Substitutions in an antibody Fv against a serine/threonine protein kinase

The target was a serine/threonine protein kinase, or possibly one domain of it: MGDLSENFSRREFSCFCECGFQTVDIELISVLEDLRAEFKMPITINSACRCENHNRLIGGSYGSKHKQGIAADIVIKGVSAVKVYKYLNKLYTNKYGIGKYDTFTHIDVRAKKARWEG

The starting antibody Fv, numbered sequentially along each chain, was: VH: QVQLQQSGPRLVRPSQTLSLTCAISGDSSSISSYILSWIRQSPSRGLEWLGRTYYDYGWVNDYAVSVKSRITVNPDTSRNQFTLQLNSVTPEDTALYYCARRDPLSRVSGTPSHYWGQGTLVTVSS VL: QSALTQPASVSGSPGQSITISCTGTSSDIGGFNFVSWYQQHPDKAPKVLLYEVNRRPSGVSSRFSGSKSGNTASLTISGLQAEDQADYHCSSITSDATFVFGGGTKLTVL

A model of the two together, with the target as the first chain:
Amino acid sequence: MGDLSENFSRREFSCFCECGFQTVDIELISVLEDLRAEFKMPITINSACRCENHNRLIGGSYGSKHKQGIAADIVIKGVSAVKVYKYLNKLYTNKYGIGKYDTFTHIDVRAKKARWEG
Amino acid sequence: QVQLQQSGPRLVRPSQTLSLTCAISGDSSSISSYILSWIRQSPSRGLEWLGRTYYDYGWVNDYAVSVKSRITVNPDTSRNQFTLQLNSVTPEDTALYYCARRDPLSRVSGTPSHYWGQGTLVTVSS
Amino acid sequence: QSALTQPASVSGSPGQSITISCTGTSSDIGGFNFVSWYQQHPDKAPKVLLYEVNRRPSGVSSRFSGSKSGNTASLTISGLQAEDQADYHCSSITSDATFVFGGGTKLTVL
């Protein structure tokens, strides 16, 4: 199943409004492949690319990195969202945006470090 | 097989609210797994997409600009159905109304399903 | 009226190939790979022939194919048959996350 990488296909990153926005940054894919290799469990992409209209409709922030195709909200099967957050935070100490939520983890490949809880 | 059964009044007076229901049977899946749409057809305007609803971190609605101020689409997961409400109708709203259900592309590994209801001709007249 | 432009009618003889065009703008067909085609026989609901420009649902004949170039999408029907006589509609998503249809094309099989 990976037409974009070993474990990921481009359609998994498509804007859910079905406008066809699915242009995802290769740096993000590299991060996700590293997570897949570390945890050895399937990764579900709950949300990734969001066009301007869809981001607004679901209450996403004006500056959301999902609008740039550099962000994904993920769940790793059998791994808590907190554990994924902690792993990413430890691995990428000085860069990227990482958000901790109850049921998923946000990761984006922005240059300047950002951390939050939802 | 999956069937979309439409119901609702076929005659509505100007300024009233047009209400139609689309009930889905024939499989066990919740409507929250699908994109649910209303489309109408008239001789003067052809096919016209009115709006849709779907679940993505809550129910999301998208409505055509031409009806956005008057339309509401409501899902009802407990009854496996969804409704169209179109307020303040005029004779221009006379049309054959269809409901439709399809798989969202991001959530299927195979061929997405596409089902349409039988159509309900609604006449708006005094 | 219609955001997408289709010819009002086309015709062909059995066995021929015909193409129906659907022209929009960079804000719909040109900007997105989300073009669908529908076949509608008299007194019937539309039936999906193609989605995502050129993908065919299960049960749709391979005689139906689709493409797009710039702001124009095309439906091609090869090996034309009498039962292909119907109305054909195209649709696209727009940059506003809404959908638009073409005005429809009546195909006559001579």

All structures and binding changes were computed predictions, not laboratory measurements.

The first design carried heavy-chain R102N and R107L, and was predicted to diminish binding greatly. In the starting complex, Arg102 formed a salt bridge with target Glu18, and Arg107 lay against target Phe16. The variant could not be placed reliably on the target. Both replacements were shorter and uncharged, which may have cost both contacts. The starting sequence remained the best design so far.

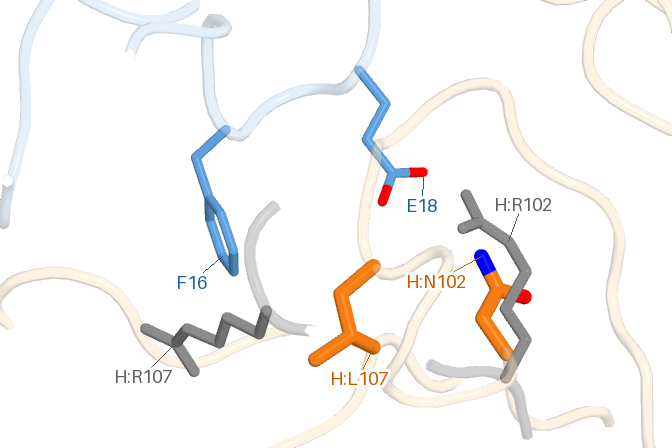
Heavy-chain R107L and R102N overlaid on the earlier pose, with old side chains gray, new ones orange, and target Phe16 and Glu18 blue. Only one of the repeated predictions is pictured each time, with dashes for its possible hydrogen bonds; the discussion ignores those that don't recur across predictions.

Heavy-chain R102E with light-chain S95G was predicted to be strongly deleterious, and gave no dependable binding mode. Ser95 had made no lasting target contact, so the likelier cause was the charge reversal, which would set one carboxylate against another at target Glu18.

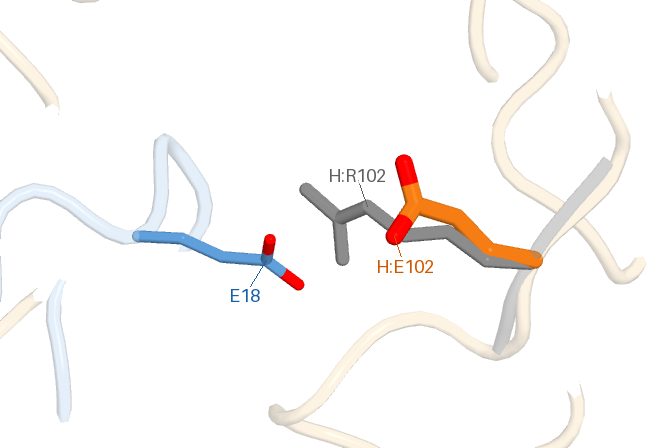
Heavy-chain R102E near target Glu18, overlaid on the earlier pose.

For heavy-chain P104K with light-chain F32M, the predicted effect was strongly negative. Pro104 had rested on target Phe16 and Phe32 on target Cys19; the new contacts were uncertain. Exchanging a rigid proline for a flexible, charged lysine may have disturbed CDR-H3, although the two substitutions were not separated.

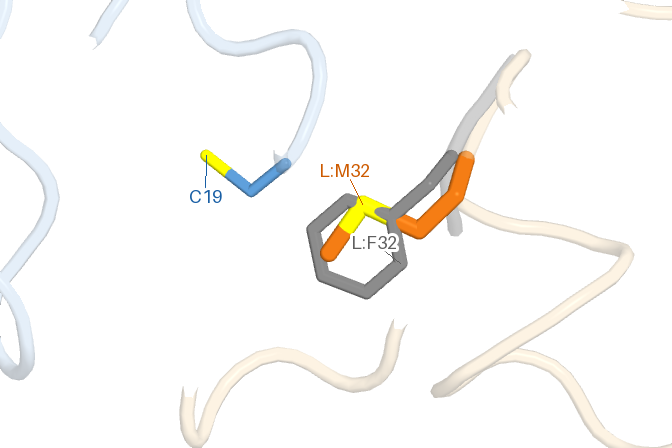
Light-chain F32M near target Cys19, overlaid on the earlier pose.

The fourth design combined heavy-chain Y54R with light-chain F34I and D96S, and was predicted to destabilize the complex severely. Tyr54 had packed against target Phe16 and His54, hydrogen bonding to the latter. Phe34 had lain against target Glu18, while Asp96 only grazed target Asn53. No reliable structure emerged, but the removal of two aromatic contact surfaces was a plausible cause.

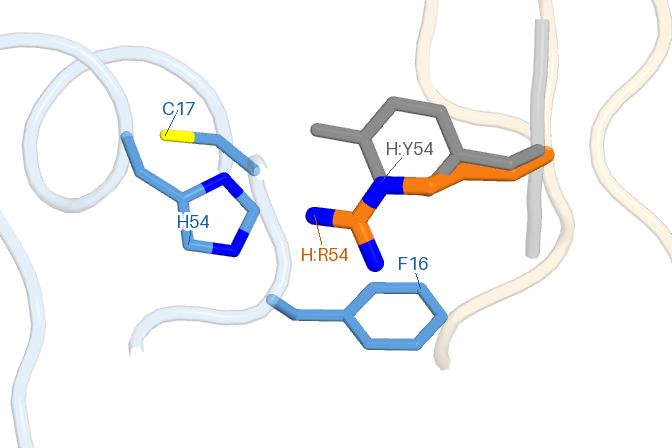
Heavy-chain Y54R with target Phe16, Cys17 and His54, overlaid on the earlier pose.

Heavy-chain R102N with light-chain F34H and S95Q was far inferior by the score, and its placement was uncertain. Both Arg102 and Phe34 had contacted target Glu18, so this design probably deprived that residue of its counter-charge while making the neighboring ring smaller and more polar.

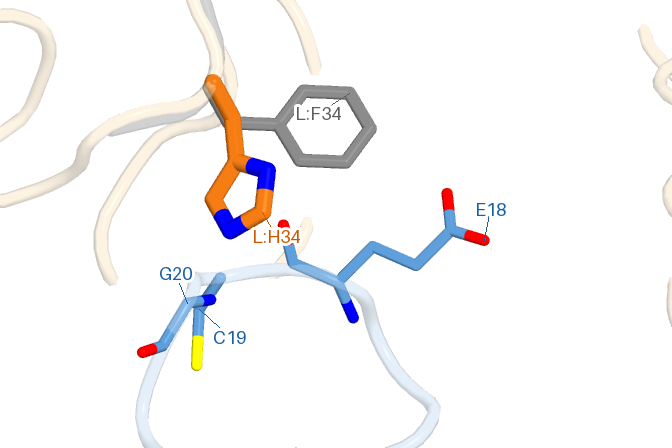
Light-chain F34H with target Glu18, Cys19 and Gly20, overlaid on the earlier pose.

Heavy-chain D103N with light-chain E52A was predicted to diminish binding, though less than the preceding designs. Asp103 had only brushed target Glu18, whereas Glu52 had formed a salt bridge with target Arg11. Alanine could not keep that bridge, and Asp103 may have helped shape its loop, but without a trustworthy structure the cause stayed open.

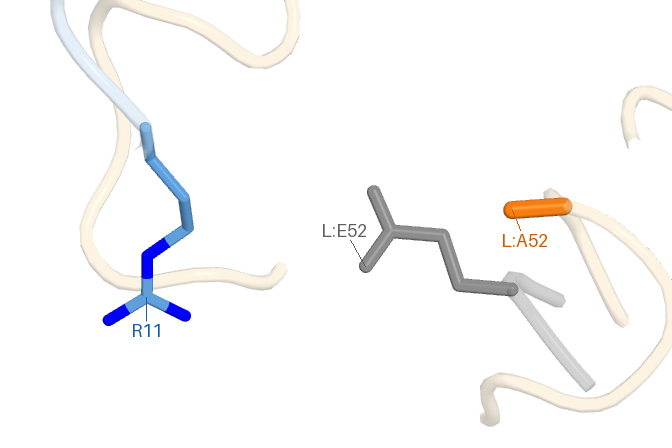
Light-chain E52A beside target Arg11.

Heavy-chain D56N with light-chain E52G was predicted to be roughly neutral, and was not carried forward. Like the similarly sized aspartate, Asn56 touched target Phe16 and hydrogen bonded to target His54, although it no longer packed against the histidine. Gly52 made no steady contact. The salt bridge to target Arg11 therefore seemed dispensable, unless Asn56 compensated for it, and this cast some suspicion on D103N in the previous design.

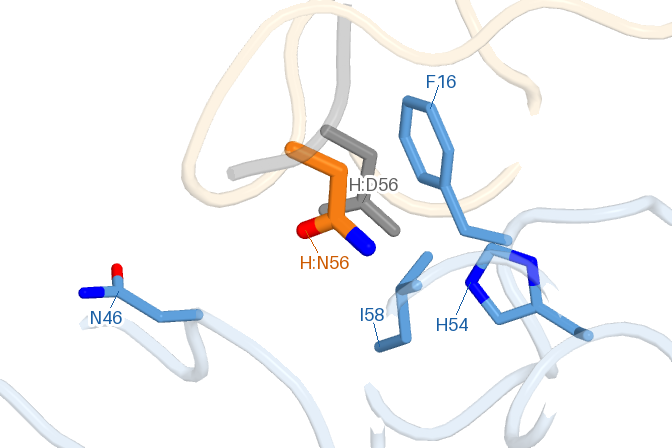
Heavy-chain D56N among target Phe16, Asn46, His54 and Ile58.

The eighth design, heavy-chain R102Y and L105D, had a strongly negative predicted effect and no well-defined binding mode. Tyrosine could not replace the charge that Arg102 offered target Glu18. Leu105 had hydrogen bonded to the same glutamate through backbone, a bond that need not depend on leucine, but aspartate may have added repulsion.

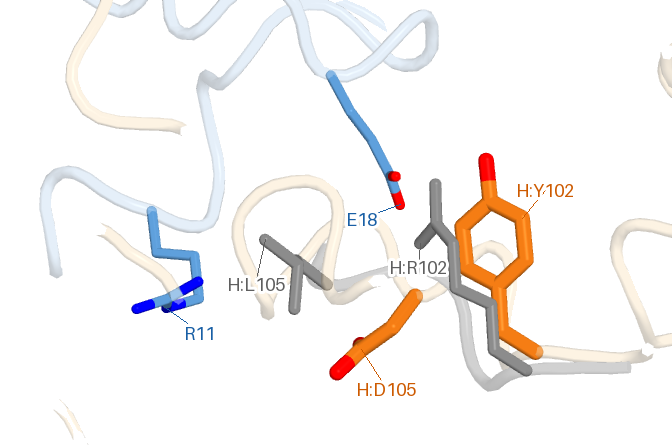
Heavy-chain L105D and R102Y with target Arg11 and Glu18, overlaid on the earlier pose.

Heavy-chain R102Y with L105Q was predicted to be strongly deleterious, again with unresolved contacts. Glutamine carried no charge, so repulsion from position 105 could not explain both results. Loss of the Arg102 salt bridge was the simpler reading, although both designs also lacked the leucine.

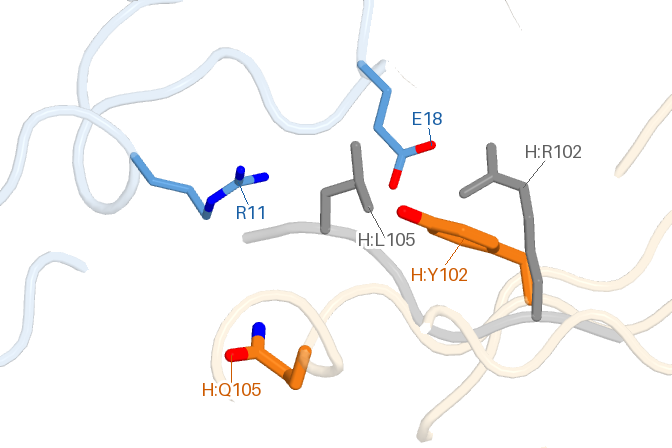
Heavy-chain L105Q and R102Y with target Arg11 and Glu18, overlaid on the earlier pose.

Heavy-chain R52Y and L105I with light-chain F34L were predicted to destabilize the complex greatly, leaving its geometry in doubt. Arg52 had donated a hydrogen bond to the backbone of target Cys17, and the other two residues had met target Glu18. All three substitutions thus fell on one short stretch of target loop, and none could be blamed individually.

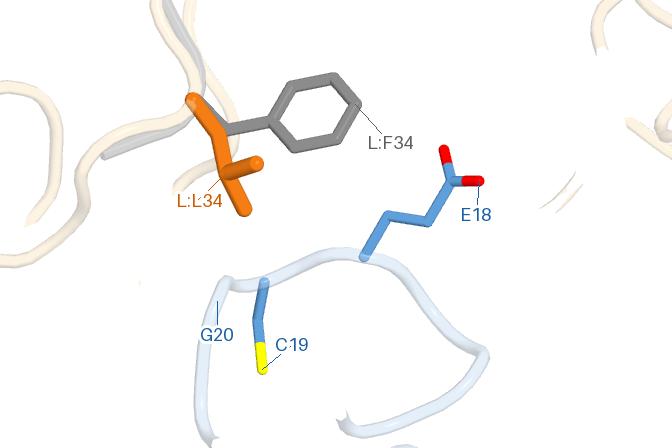
Light-chain F34L with target Glu18, Cys19 and Gly20, overlaid on the earlier pose.

Light-chain F34L with R55K was far inferior by the score and yielded no reliable contacts. Arg55 had sat near the like-charged target Arg11, and lysine preserved that charge. F34L was therefore the more probable cause, suggesting that a branched aliphatic side chain could not stand in for the flat ring against target Glu18.

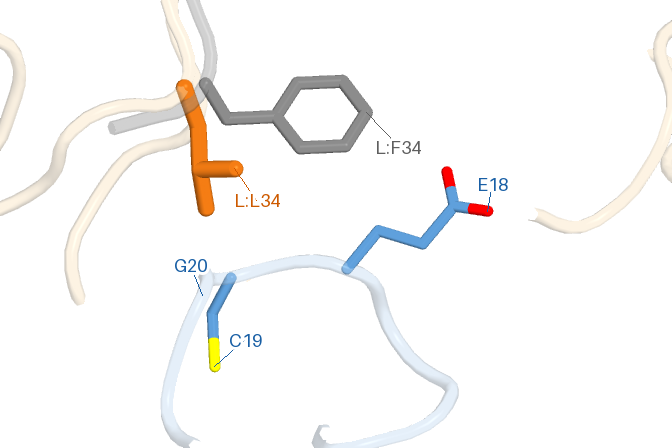
Light-chain F34L overlaid on the earlier pose beside target Glu18, Cys19 and Gly20.

The twelfth design paired heavy-chain V60A with light-chain F34Y and was predicted to diminish binding. Val60 had made a hydrophobic contact with target Leu57, which alanine might not reach, and tyrosine added a hydroxyl near target Glu18. The new arrangement was uncertain, but the loss was smaller than in other designs that replaced Phe34, perhaps because the six-membered ring survived.

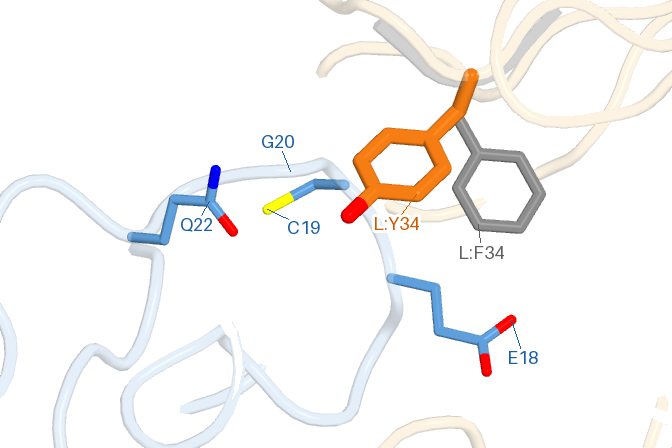
Light-chain F34Y with target Glu18, Cys19, Gly20 and Gln22, overlaid on the earlier pose.

For heavy-chain D56N and R102T with light-chain E52W, the predicted effect was strongly negative, and no dependable complex resulted. D56N had been tolerated alongside the loss of light-chain Glu52, whereas every design lacking Arg102 had fared very poorly. The missing salt bridge to target Glu18 was again the likely reason, though the bulky tryptophan may have contributed.

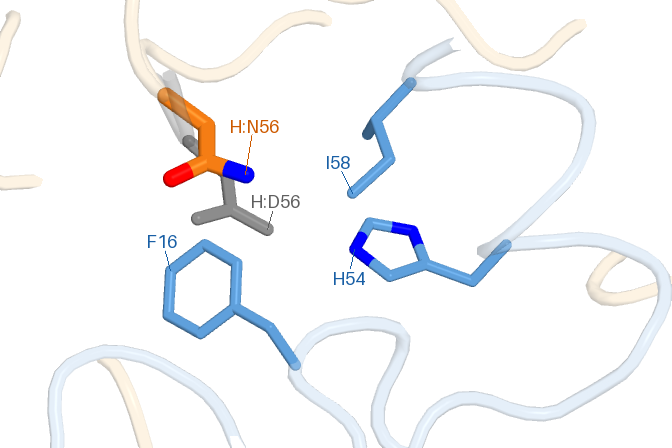
Heavy-chain D56N with target Phe16, His54 and Ile58, overlaid on the earlier pose.

Heavy-chain P104G with light-chain E52A and R55L was predicted to be deleterious. The light-chain substitutions removed one attractive and one repulsive charge near target Arg11. Glycine removed the proline ring that had met target Phe16 and may have loosened CDR-H3, although the structure was too uncertain to show this. The starting sequence was still the best design so far.

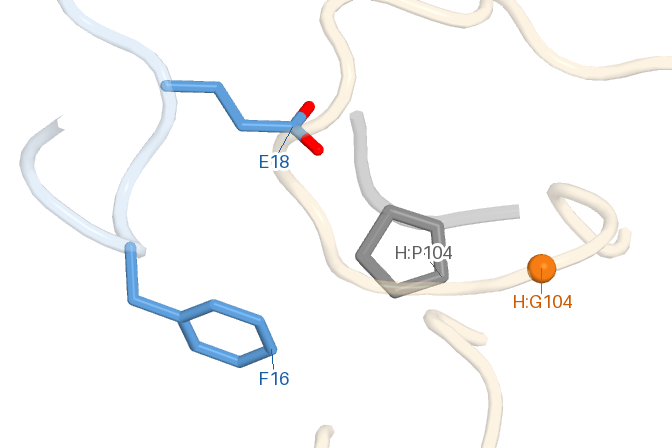
Heavy-chain P104G with target Phe16 and Glu18, overlaid on the earlier pose.

Heavy-chain Y57S with light-chain F32E and E52D was predicted to boost binding greatly, and became the best design so far. The antibody shifted on the target. Where Phe32 had rested on target Cys19, Glu32 packed against target Gly20 and Gln22, hydrogen bonded to Gln22 and made a backbone hydrogen bond with target Arg11. Asp52 kept the salt bridge to Arg11.

Ser57 gave up the tyrosine's contacts with target Ser47 and Phe104 and only grazed target Ile58. Elsewhere, heavy-chain Asp56 gained packing against Ile58, and light-chain Phe34 against Arg11. A polar residue at light-chain position 32 may have suited this polar edge of the site better than phenylalanine, but no substitution was tested alone.

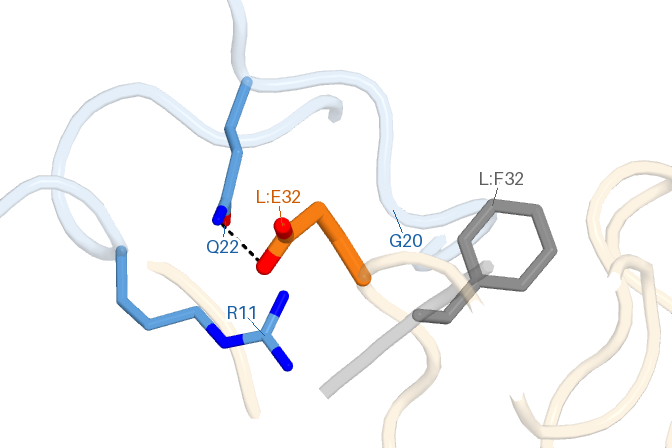
Light-chain F32E with target Arg11, Gly20 and Gln22, the old binder overlaid on the new pose.

Heavy-chain S57Y and G58K, made on that background, were predicted to be beneficial and were kept. The restored Tyr57 packed against target Ser47, Ile58 and Phe104 and hydrogen bonded to target Asp73, a reach that serine lacked. Lys58 lay against Ile58, where glycine had made no steady contact, while heavy-chain Asp56 lost its contact with that residue. The two contributions could not be separated, but the result suggested that the preceding gain had come from the light chain.

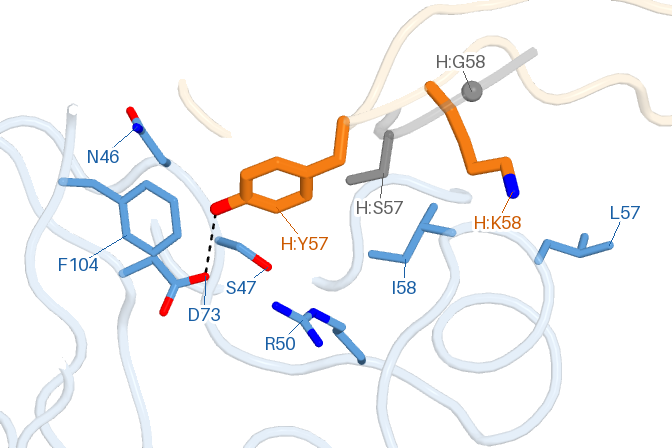
Heavy-chain S57Y and G58K with target Asn46, Ser47, Arg50, Leu57, Ile58, Asp73 and Phe104.

This design ranked highest in the series and was far superior to the start by the score. It differed from the start by heavy-chain G58K and light-chain F32E and E52D, and its interface was predicted with confidence. Its sequence was: VH: QVQLQQSGPRLVRPSQTLSLTCAISGDSSSISSYILSWIRQSPSRGLEWLGRTYYDYKWVNDYAVSVKSRITVNPDTSRNQFTLQLNSVTPEDTALYYCARRDPLSRVSGTPSHYWGQGTLVTVSS VL: QSALTQPASVSGSPGQSITISCTGTSSDIGGENFVSWYQQHPDKAPKVLLYDVNRRPSGVSSRFSGSKSGNTASLTISGLQAEDQADYHCSSITSDATFVFGGGTKLTVL

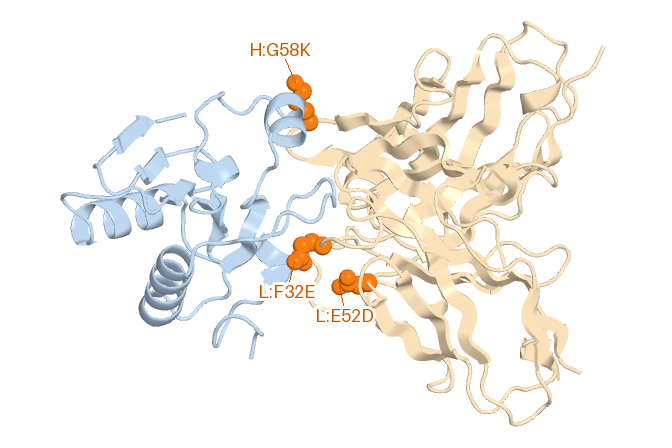
The whole final complex, with the target pale blue, the binder pale orange and side chains that differ from the start as orange spheres.

Above all, the predictions favored a close fit around the target loop from Phe16 to Glu18. Target Glu18 was best served by positive charge from heavy-chain Arg102, joined in the final complex by heavy-chain Arg52, which also bonded to the target Cys17 backbone. Light-chain Phe34 and Ile93 and heavy-chain Leu105 packed around the glutamate. Target Phe16 was enclosed by heavy-chain Tyr54, Asp56, Pro104 and Arg107, the first two also hydrogen bonding to target His54.

Around this core, the predictions favored tyrosine and lysine together at heavy-chain positions 57 and 58, with hydrophobic Val60 retained. On the light chain they favored Glu32 and Asp52 as a pair, although in the final complex Glu32 kept only its packing against target Gly20 and the Asp52 salt bridge was no longer evident. Judging from combined substitutions, the changes to avoid were removing or reversing the charge of heavy-chain Arg102, replacing light-chain Phe34 or heavy-chain Pro104 and, on thinner evidence, disturbing heavy-chain Arg52, Tyr54, Asp103 or Leu105.